# Swapping residues in a nanobody against an SCP2 domain protein

The target is an SCP2 domain-containing protein from Anaerolineae.

Target sequence: MAYTIEGLIAMAPKAFKVDKAKGVDTSIQVNVTGSQAGQWNVVIKDSQVTINKGAHPKPEITVTADTADILAVAEGKLDPTKALLMGKAKISGDMGEATKLMSLFM

Starting nanobody, numbered sequentially along the chain: QVQLQESGGGLVQAGGSLRLSCVASGRFFSNILNVWFRQAPGKERKFVAAIYEDVSNYAESVKGRFTISRDNAKNTVHLQMNSLKPEDTAVYYCHSLNKNLPEDYWGKGTQVTVSS

Here is the predicted structure of the unmutated complex.
């Protein structure tokens, strides 16, 4: 069974690691390219996550990744930490913070 | 409880080399992301390099000059810094993140000073 980007977005709040989110207050713009292109933003505050469709007005971090790579991660074919370090995602912001924030969902 | 201790900093002339080490003590960890950051006086802390398993990544300003590596037998992460420039002057911090633990760890930092 194959995942979809919208399906992954719907599941992301359930995967959110509340105990790792202490003191995290940030906004992440997520831009997906390729066959299931779209924009979402992720807001983390008070150990809660909100995911909205569309662009955030002032994101602290912007992540751009291709549909195929995102689905490969979801299917267990690509390690998300390795994907980030290999440059399969374009990061506008601190790479170290981006890897830390990714762990909140993994 | 993990504790990180950096070493290998010092004063070096431009064009020289230094090798930083970060020794982790405490529980053995697998699947650890190790990151070097640096902070120059009056500036924000900036990413330098990261290593996770067999993959590494570098800030553009150090690519080709710095090499990050890890010795799992000694729980040590290294940063080999070649062709040093005065702009590399900073306190260098070791950072360790285990994706199975809720907390991350920082070292106390080691000063690197590159004279022109």
């Amino acid at each position: 069974m194959a995942y979809t980007i919208e399906g992954l977005i719907a599941m992301a709040p359930k995967a959110f690691k509340v105990d790792k989110a202490k003191g995290v207050d940030t906004s992440i713009q997520v831009n997906v390219t390729g066959s299931q292109a779209g924009q979402w933003n992720v807001v983390i505050k008070d150990s809660q996550v909100t995911i909205n469709k569309g662009a955030h007005p002032k994101p602290e971090i912007t992540v751009t990744a291709d549909t195929a790579d995102i689905l490969a991660v979801a299917e267990g074919k690509l390690d998300p930490t390795k994907a980030l370090l290999m440059g399969k995602a374009k990061i506008s912001g601190d790479m170290g913070e981006a890897t830390k924030l990714m762990s909140l969902f993994m | 409880q993990v504790q990180l201790q950096e070493s290998g900093g010092g004063l070096v002339q431009a064009g020289g080399s230094l090798r930083l080490s970060c020794v982790a003590s405490g529980r053995f960890f697998s699947n650890i992301l190790n990151v070097w950051f640096r902070q120059a006086p009056g500036k924000e802390r900036k990413f330098v390099a990261a290593i996770y398993e067999d993959v590494s990544n570098y800030a553009e300003s150090v690519k080709g000059r710095f090499t990050i590596s890890r010795d799992n037998a000694k729980n040590t992460v290294h940063l080999q810094m070649n062709s040093l420039k005065p702009e590399d002057t900073a306190v260098y911090y070791c950072h360790s993140l285990n994706k199975n633990l809720p907390e991350d760890y920082w070292g106390k930092g080691t000063q690197v000073t590159v004279s022109s």

Every structure here, and every reported effect on binding, is a computational estimate rather than a measurement.

## L to V at 33, Y to D at 52, L to F at 101

The binder's L33 rests on target T99, Y52 lies against target T81 and K82, and L101's backbone hydrogen-bonds to target K20. Together, these swaps are predicted to strongly disfavor binding.

The mutant has no reliable placement on the target. Shrinking the side chains at 33 and 52 may cost packing, but no single swap can be blamed. The starting design remains the parent sequence, which changes only when a mutant beats it.

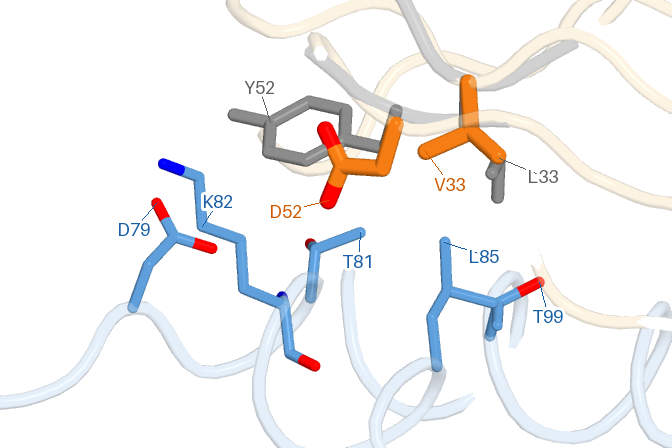
Y to D at 52 and L to V at 33 (old side chains gray, new orange), laid onto the parent's pose near target D79, T81, K82, L85 and T99 (blue). Only one of the repeated predictions is pictured each time, with dashes for its possible hydrogen bonds; the text counts only contacts that most of the models share.

## V to N at position 55

V55, in the binder's CDR2 loop, touches target K82, L85 and M86. Once asparagine takes its place, the binder is expected to hold the target far more loosely.

No convincing complex emerges. A polar amide probably suits this greasy patch poorly.

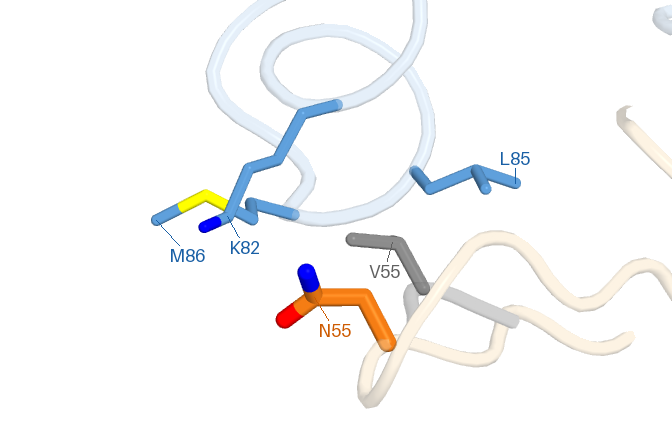
V to N at 55, with target K82, L85 and M86.

## Y to T at 52, E to D at 103

Let's talk about shrinking Y52, which leans on target T81 and K82, and shortening E103, a CDR3 residue with no lasting contact. The pair helps predicted binding, and this mutant becomes the parent sequence.

T52 keeps the tyrosine's partners and adds target L85, which binder A50 now also reaches. D103 still has no steady partner, and binder K99 loses its salt bridge to target D79. The smaller threonine may let CDR2 settle closer to L85, though neither swap is tested alone.

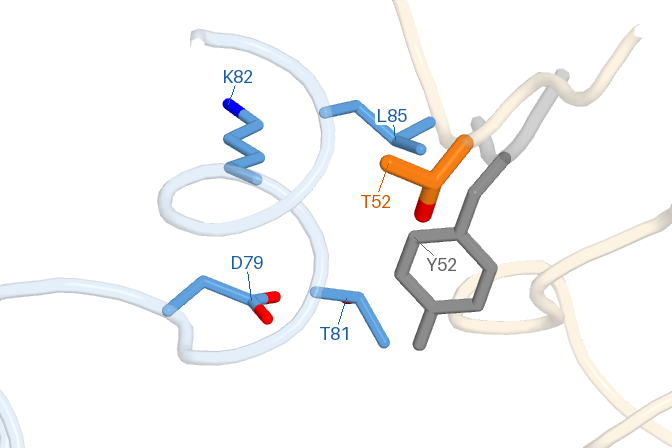
Y to T at 52, with target D79, T81, K82 and L85.

## L to F at 33, P to G at 102, D to E at 104

L33, in CDR1, now touches target L85 and T99. In CDR3, P102 grazes target D19 and K20, while D104 grazes target K20 and S103. Versus the parent sequence, this mutant is predicted to bind better, so all three swaps carry forward.

F33 extends its reach to target T81 and M102, and G102's backbone hydrogen-bonds to target K20. E104 forms a salt bridge with target K100 and a hydrogen bond with S103. Binder K99 regains target D79 and touches T81, while binder T52 loses target L85. A broader ring, a more flexible loop and a longer acid could each contribute.

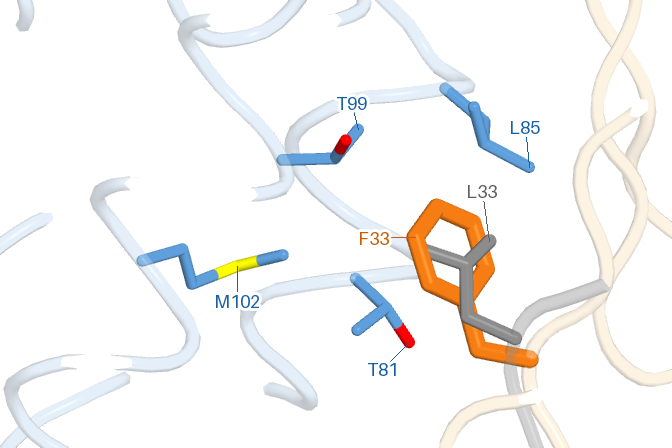
L to F at 33, with target T81, L85, T99 and M102.

## A to L at position 50

The binder's A50 sets its methyl group against target L85. The computed call on leucine: far worse.

The mutant finds no dependable binding position. Leucine is hydrophobic too, so the likely problem is lack of room.

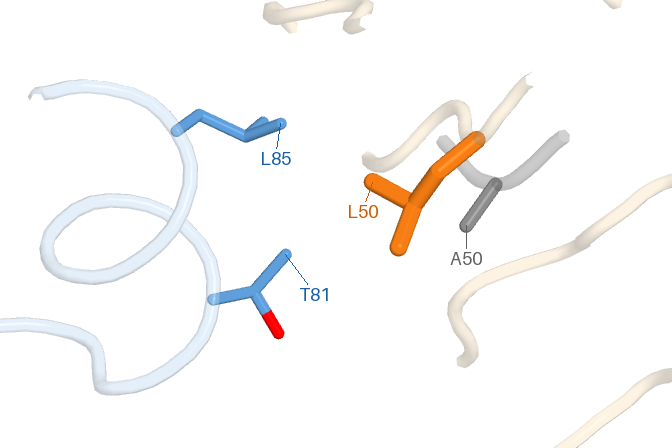
A to L at 50, with target T81 and L85.

## I to L at 51, L to V at 101

The binder's I51 only brushes target L85, and its L101 only brushes target K20. With both swaps, predicted affinity falls far below that of the parent sequence.

The bound arrangement becomes uncertain. Such light contacts don't explain so large a loss.

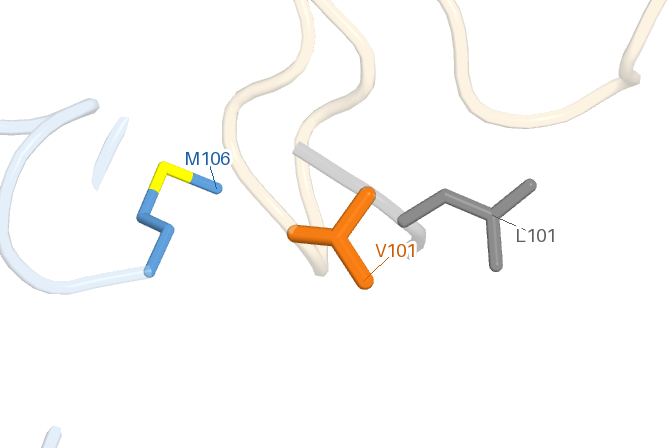
L to V at 101, laid onto the parent's pose, with target M106.

## A to E at 50, V to Y at 55

Both old residues touch target L85, and V55 also meets target K82. These swaps within CDR2 strongly disfavor modelled binding.

No clear docking results. A charge beside a leucine and a bulky ring in place of valine are both plausible causes.

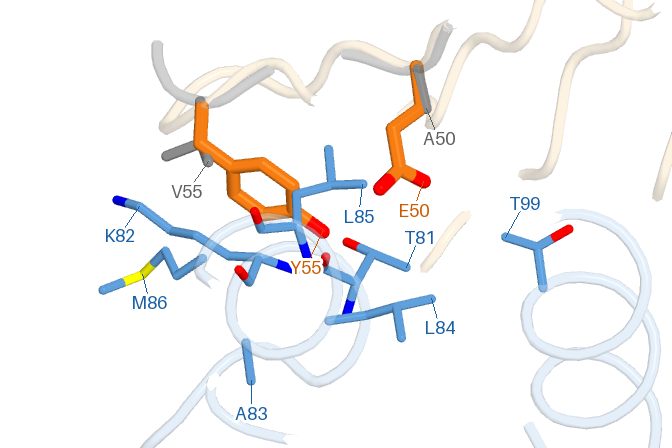
V to Y at 55 and A to E at 50, laid onto the parent's pose, with target T81 through M86 and T99.

## K to I at position 99

K99, in the binder's CDR3, forms a salt bridge with target D79 and lies against T81. With isoleucine there, the binder is predicted to bind much more loosely.

I99 touches target S103 instead, and binder T52 regains target L85. Losing the charge pair probably outweighs that packing.

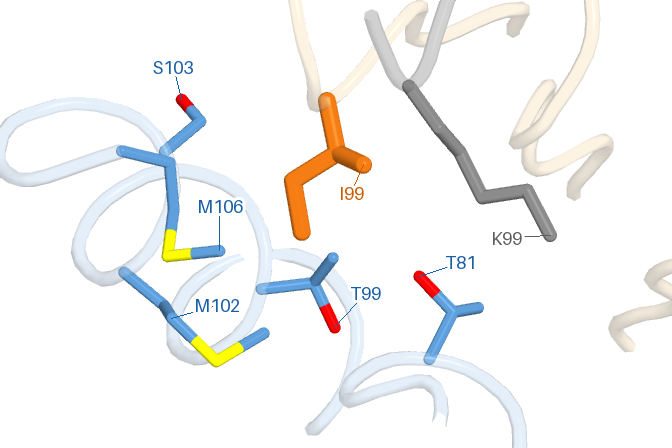
K to I at 99, with the parent laid onto the mutant's pose near target T81, T99, M102, S103 and M106.

## K to Y at position 99

Consider tyrosine in place of the same lysine, beside target D79 and T81. It hurts predicted binding badly.

Y99 hydrogen-bonds to target D79 and also touches P80, T81 and M106, while binder T52 picks up target L85. A neutral hydrogen bond apparently cannot replace the salt bridge, even with extra packing.

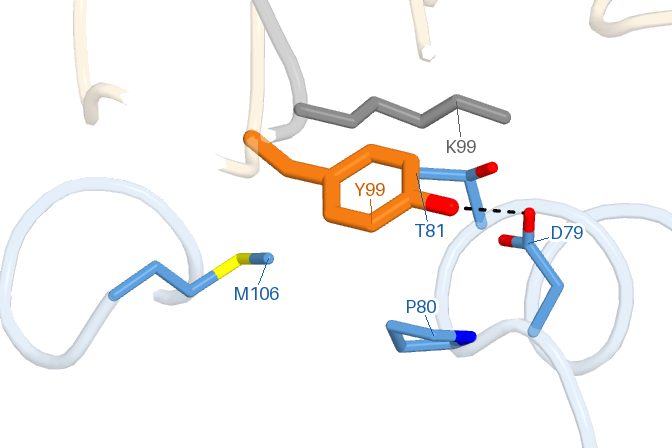
K to Y at 99, with target D79, P80, T81 and M106.

## A to L at 50, N to S at 57

The binder's A50 and N57 both touch target L85, and N57 hydrogen-bonds to its backbone. Versus the parent sequence, the mutant is expected to bind far worse.

Its placement is unresolved. Leucine at 50 does similar damage alone, so this says little about serine.

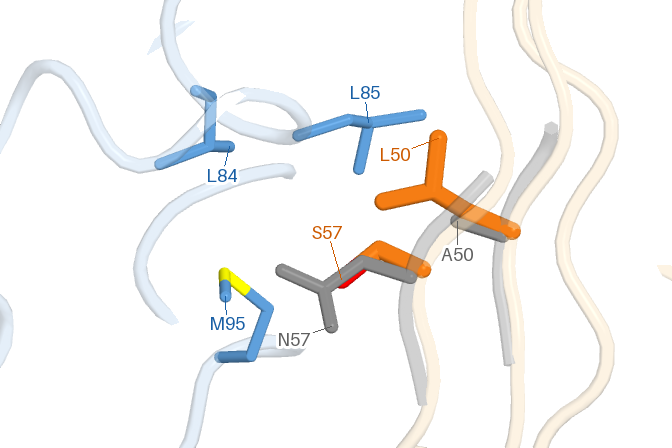
N to S at 57 and A to L at 50, laid onto the parent's pose, with target L84, L85 and M95.

## L to I at position 97

L97, in CDR3, sits against target M106. The predicted verdict on isoleucine: far worse.

No trustworthy complex forms in the model. Isoleucine is the same size but branches nearer the backbone, which may spoil the fit.

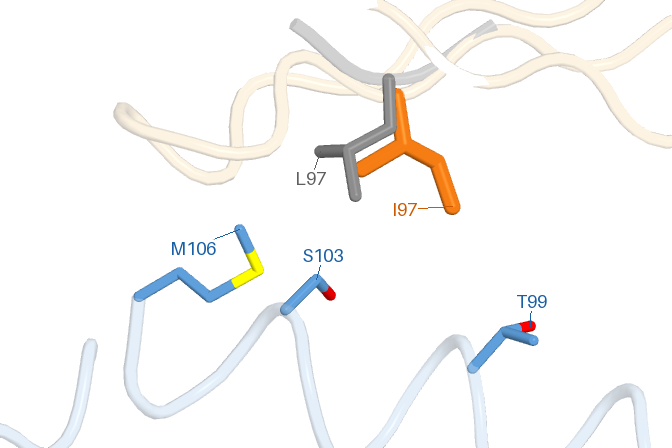
L to I at 97, laid onto the parent's pose, with target T99, S103 and M106.

## K to R at position 99

Arginine replaces the binder lysine that pairs with target D79 and touches T81. Computed affinity decreases relative to the parent sequence.

R99 keeps the salt bridge and the T81 contact, and adds target M106. Retaining the charge may explain why the loss is milder than with isoleucine or tyrosine, although the broader tip seems to fit less well than lysine's.

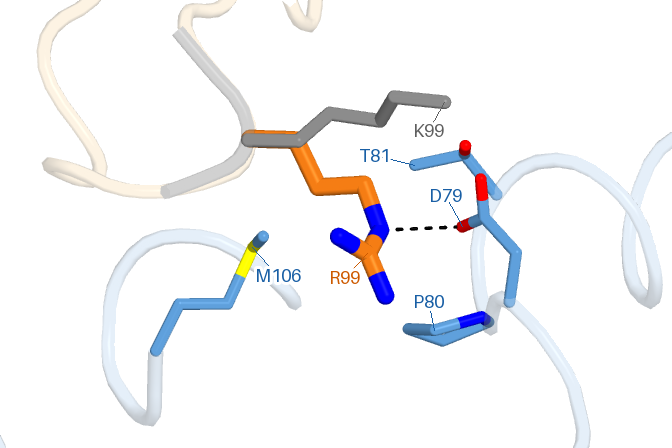
K to R at 99, with target D79, P80, T81 and M106.

## K to T at position 99

Here a short, polar threonine replaces the lysine that reaches target D79 and T81. The swap is predicted to strongly disfavor binding.

The new side chain touches target T81 and M106, and binder T52 recovers target L85. The missing bridge to D79 is again the likely cost.

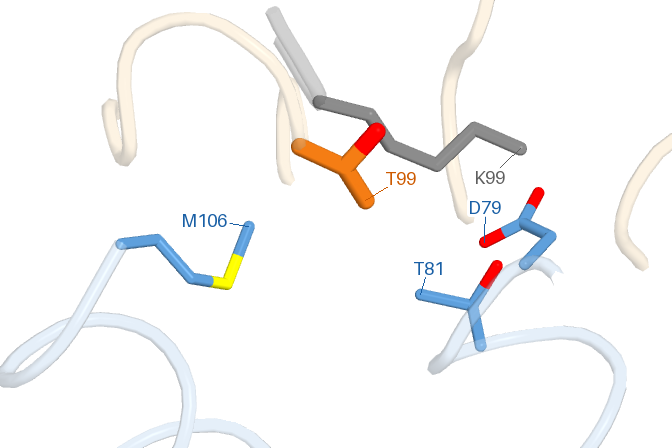
K to T at 99, with target D79, T81 and M106.

## N to K at 31, F to S at 33, E to W at 104

The binder's N31 has no stable contact, F33 covers target T81, L85, T99 and M102, and E104 bonds with target K100 and S103. Once all three are swapped, modelled binding is far looser.

No bound position stands out. Removing the ring, the salt bridge or both could account for that.

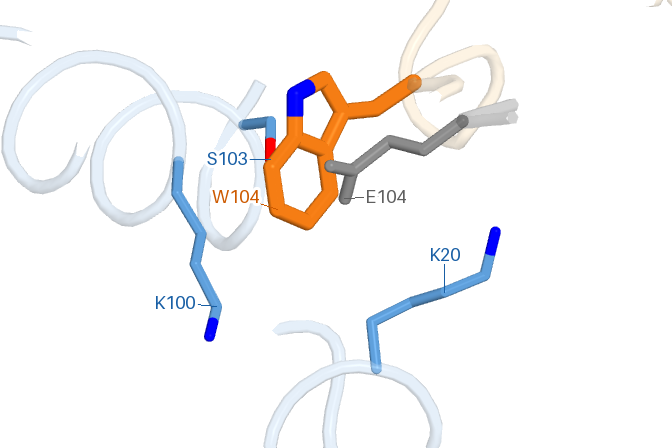
E to W at 104, with target K20, K100 and S103.

## S to L at position 56

Let's look at leucine in place of S56, a CDR2 residue that just skims target L85. It greatly hurts predicted binding.

The docking becomes unreliable, which that faint contact doesn't explain. Serine may help shape the loop.

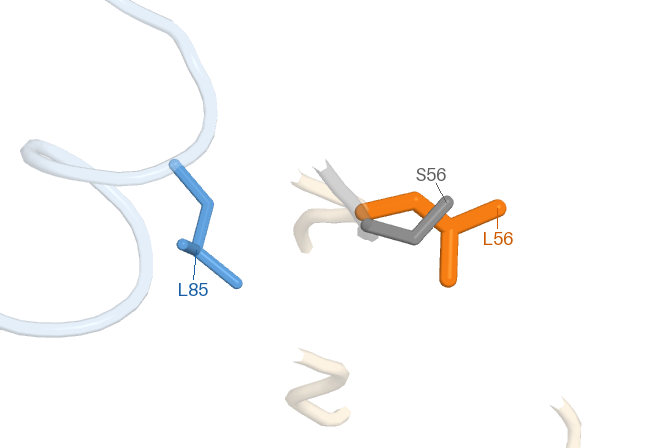
S to L at 56, laid onto the parent's pose, with target L85.

## N to I at 57, K to L at 99

The binder's N57 hydrogen-bonds to the backbone of target L85, and its K99 pairs with target D79. Against the parent sequence, this mutant is computed to bind far worse.

There is no credible complex to inspect. Judging by the other uncharged swaps at 99, losing lysine could be enough.

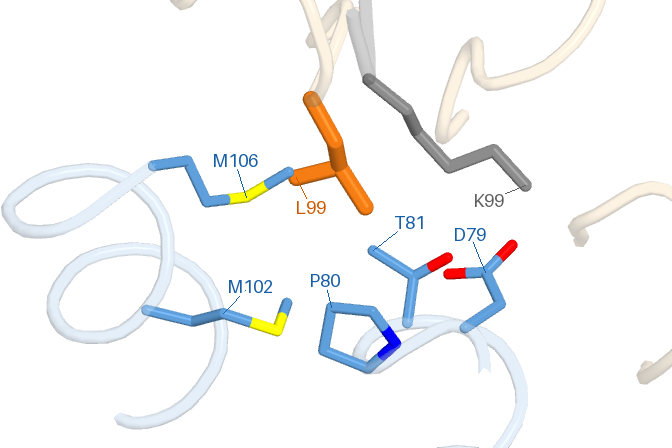
K to L at 99, laid onto the parent's pose, with target D79, P80, T81, M102 and M106.

## S to I at 56, K to H at 99

The binder's S56 lightly touches target L85, while K99 meets target D79 and T81. The computed call on this pair: far worse.

The mutant's position is uncertain. Histidine is mostly uncharged at neutral pH, and isoleucine resembles the leucine tried at 56, so either could be responsible.

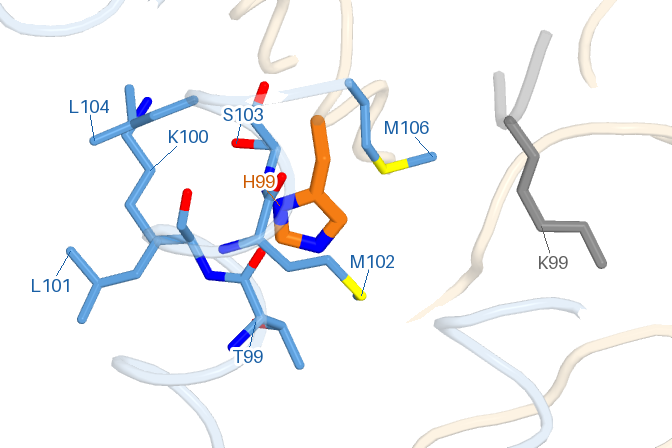
K to H at 99, laid onto the parent's pose, with target T99 through L104 and M106.

## D to P at position 54

D54, in CDR2, has no persistent target contact in the parent sequence. With proline there, predicted affinity drops sharply.

No well-defined complex appears, and lost contacts don't explain it. Proline restricts the backbone and may distort the loop.

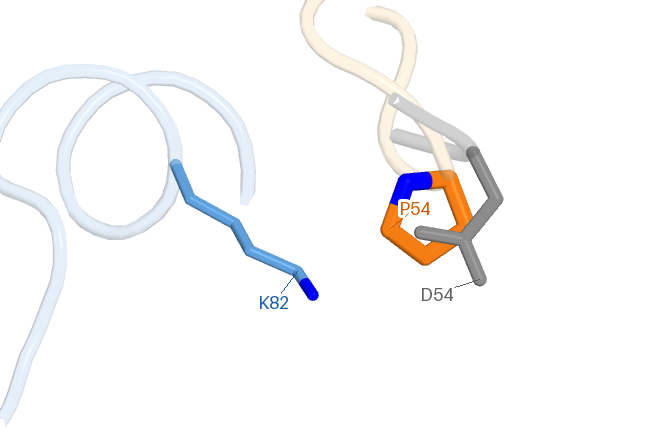
D to P at 54, laid onto the parent's pose, with target K82.

## N to K at position 57

The binder's N57 rests on target L85 and hydrogen-bonds to its backbone. Lysine in this part of CDR2 is predicted to favor binding, and the swap is kept.

K57 gives up the hydrogen bond but still touches L85, as binder T52 now does again. Binder H95 gains a hydrogen bond to target T99, and binder L97 settles against that same residue. The benefit may come from a small shift across the interface, since the new charge gains no salt bridge.

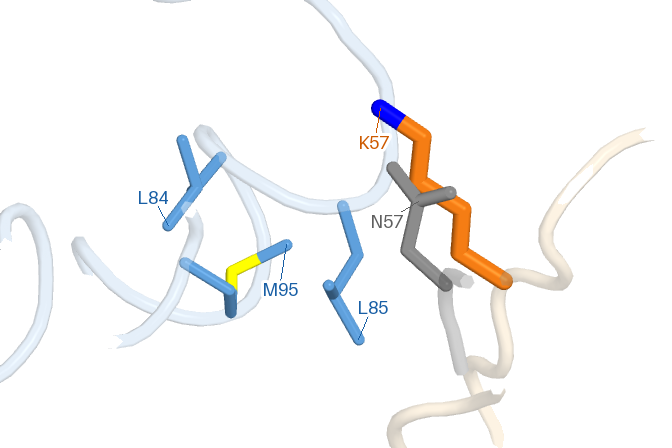
N to K at 57, with target L84, L85 and M95.

## The resulting design

That last mutant is the best overall, and it is predicted to bind far better than the start. It carries L to F at 33, Y to T at 52, N to K at 57, P to G at 102, E to D at 103 and D to E at 104.

Final sequence: QVQLQESGGGLVQAGGSLRLSCVASGRFFSNIFNVWFRQAPGKERKFVAAITEDVSKYAESVKGRFTISRDNAKNTVHLQMNSLKPEDTAVYYCHSLNKNLGDEYWGKGTQVTVSS

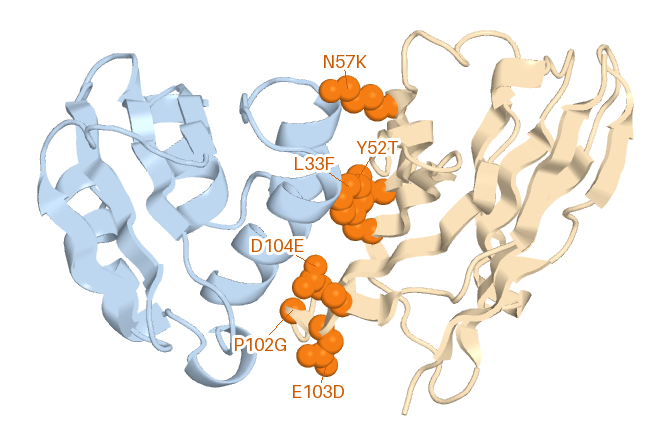
The final complex, with the target pale blue, the binder pale orange and side chains that differ from the start as orange spheres.

## What this target wants

The predictions favor close packing around target L85, with compact binder residues at 50, 52 and 55 (alanine, threonine and valine) and lysine at 57. Binder F33 spans target T81, L85, M95, T99 and M102. Nearby, the hydrophobic binder residues V35, F37 and F47 cover target M95, and binder L97 lies along target T99, M102, S103 and M106.

Around that core, they favor complementary charges. The best evidence is for lysine at binder position 99, facing target D79. The binder's acidic E53, D103 and E104 pair with target K82, K20 and K100, respectively, although their individual value is never isolated, and neither is that of F33, T52 or G102.

The predictions argue against replacing K99, especially with an uncharged residue. They also disfavor bulk at 50 or 56, a polar amide at 55, proline at 54 and even isoleucine at 97.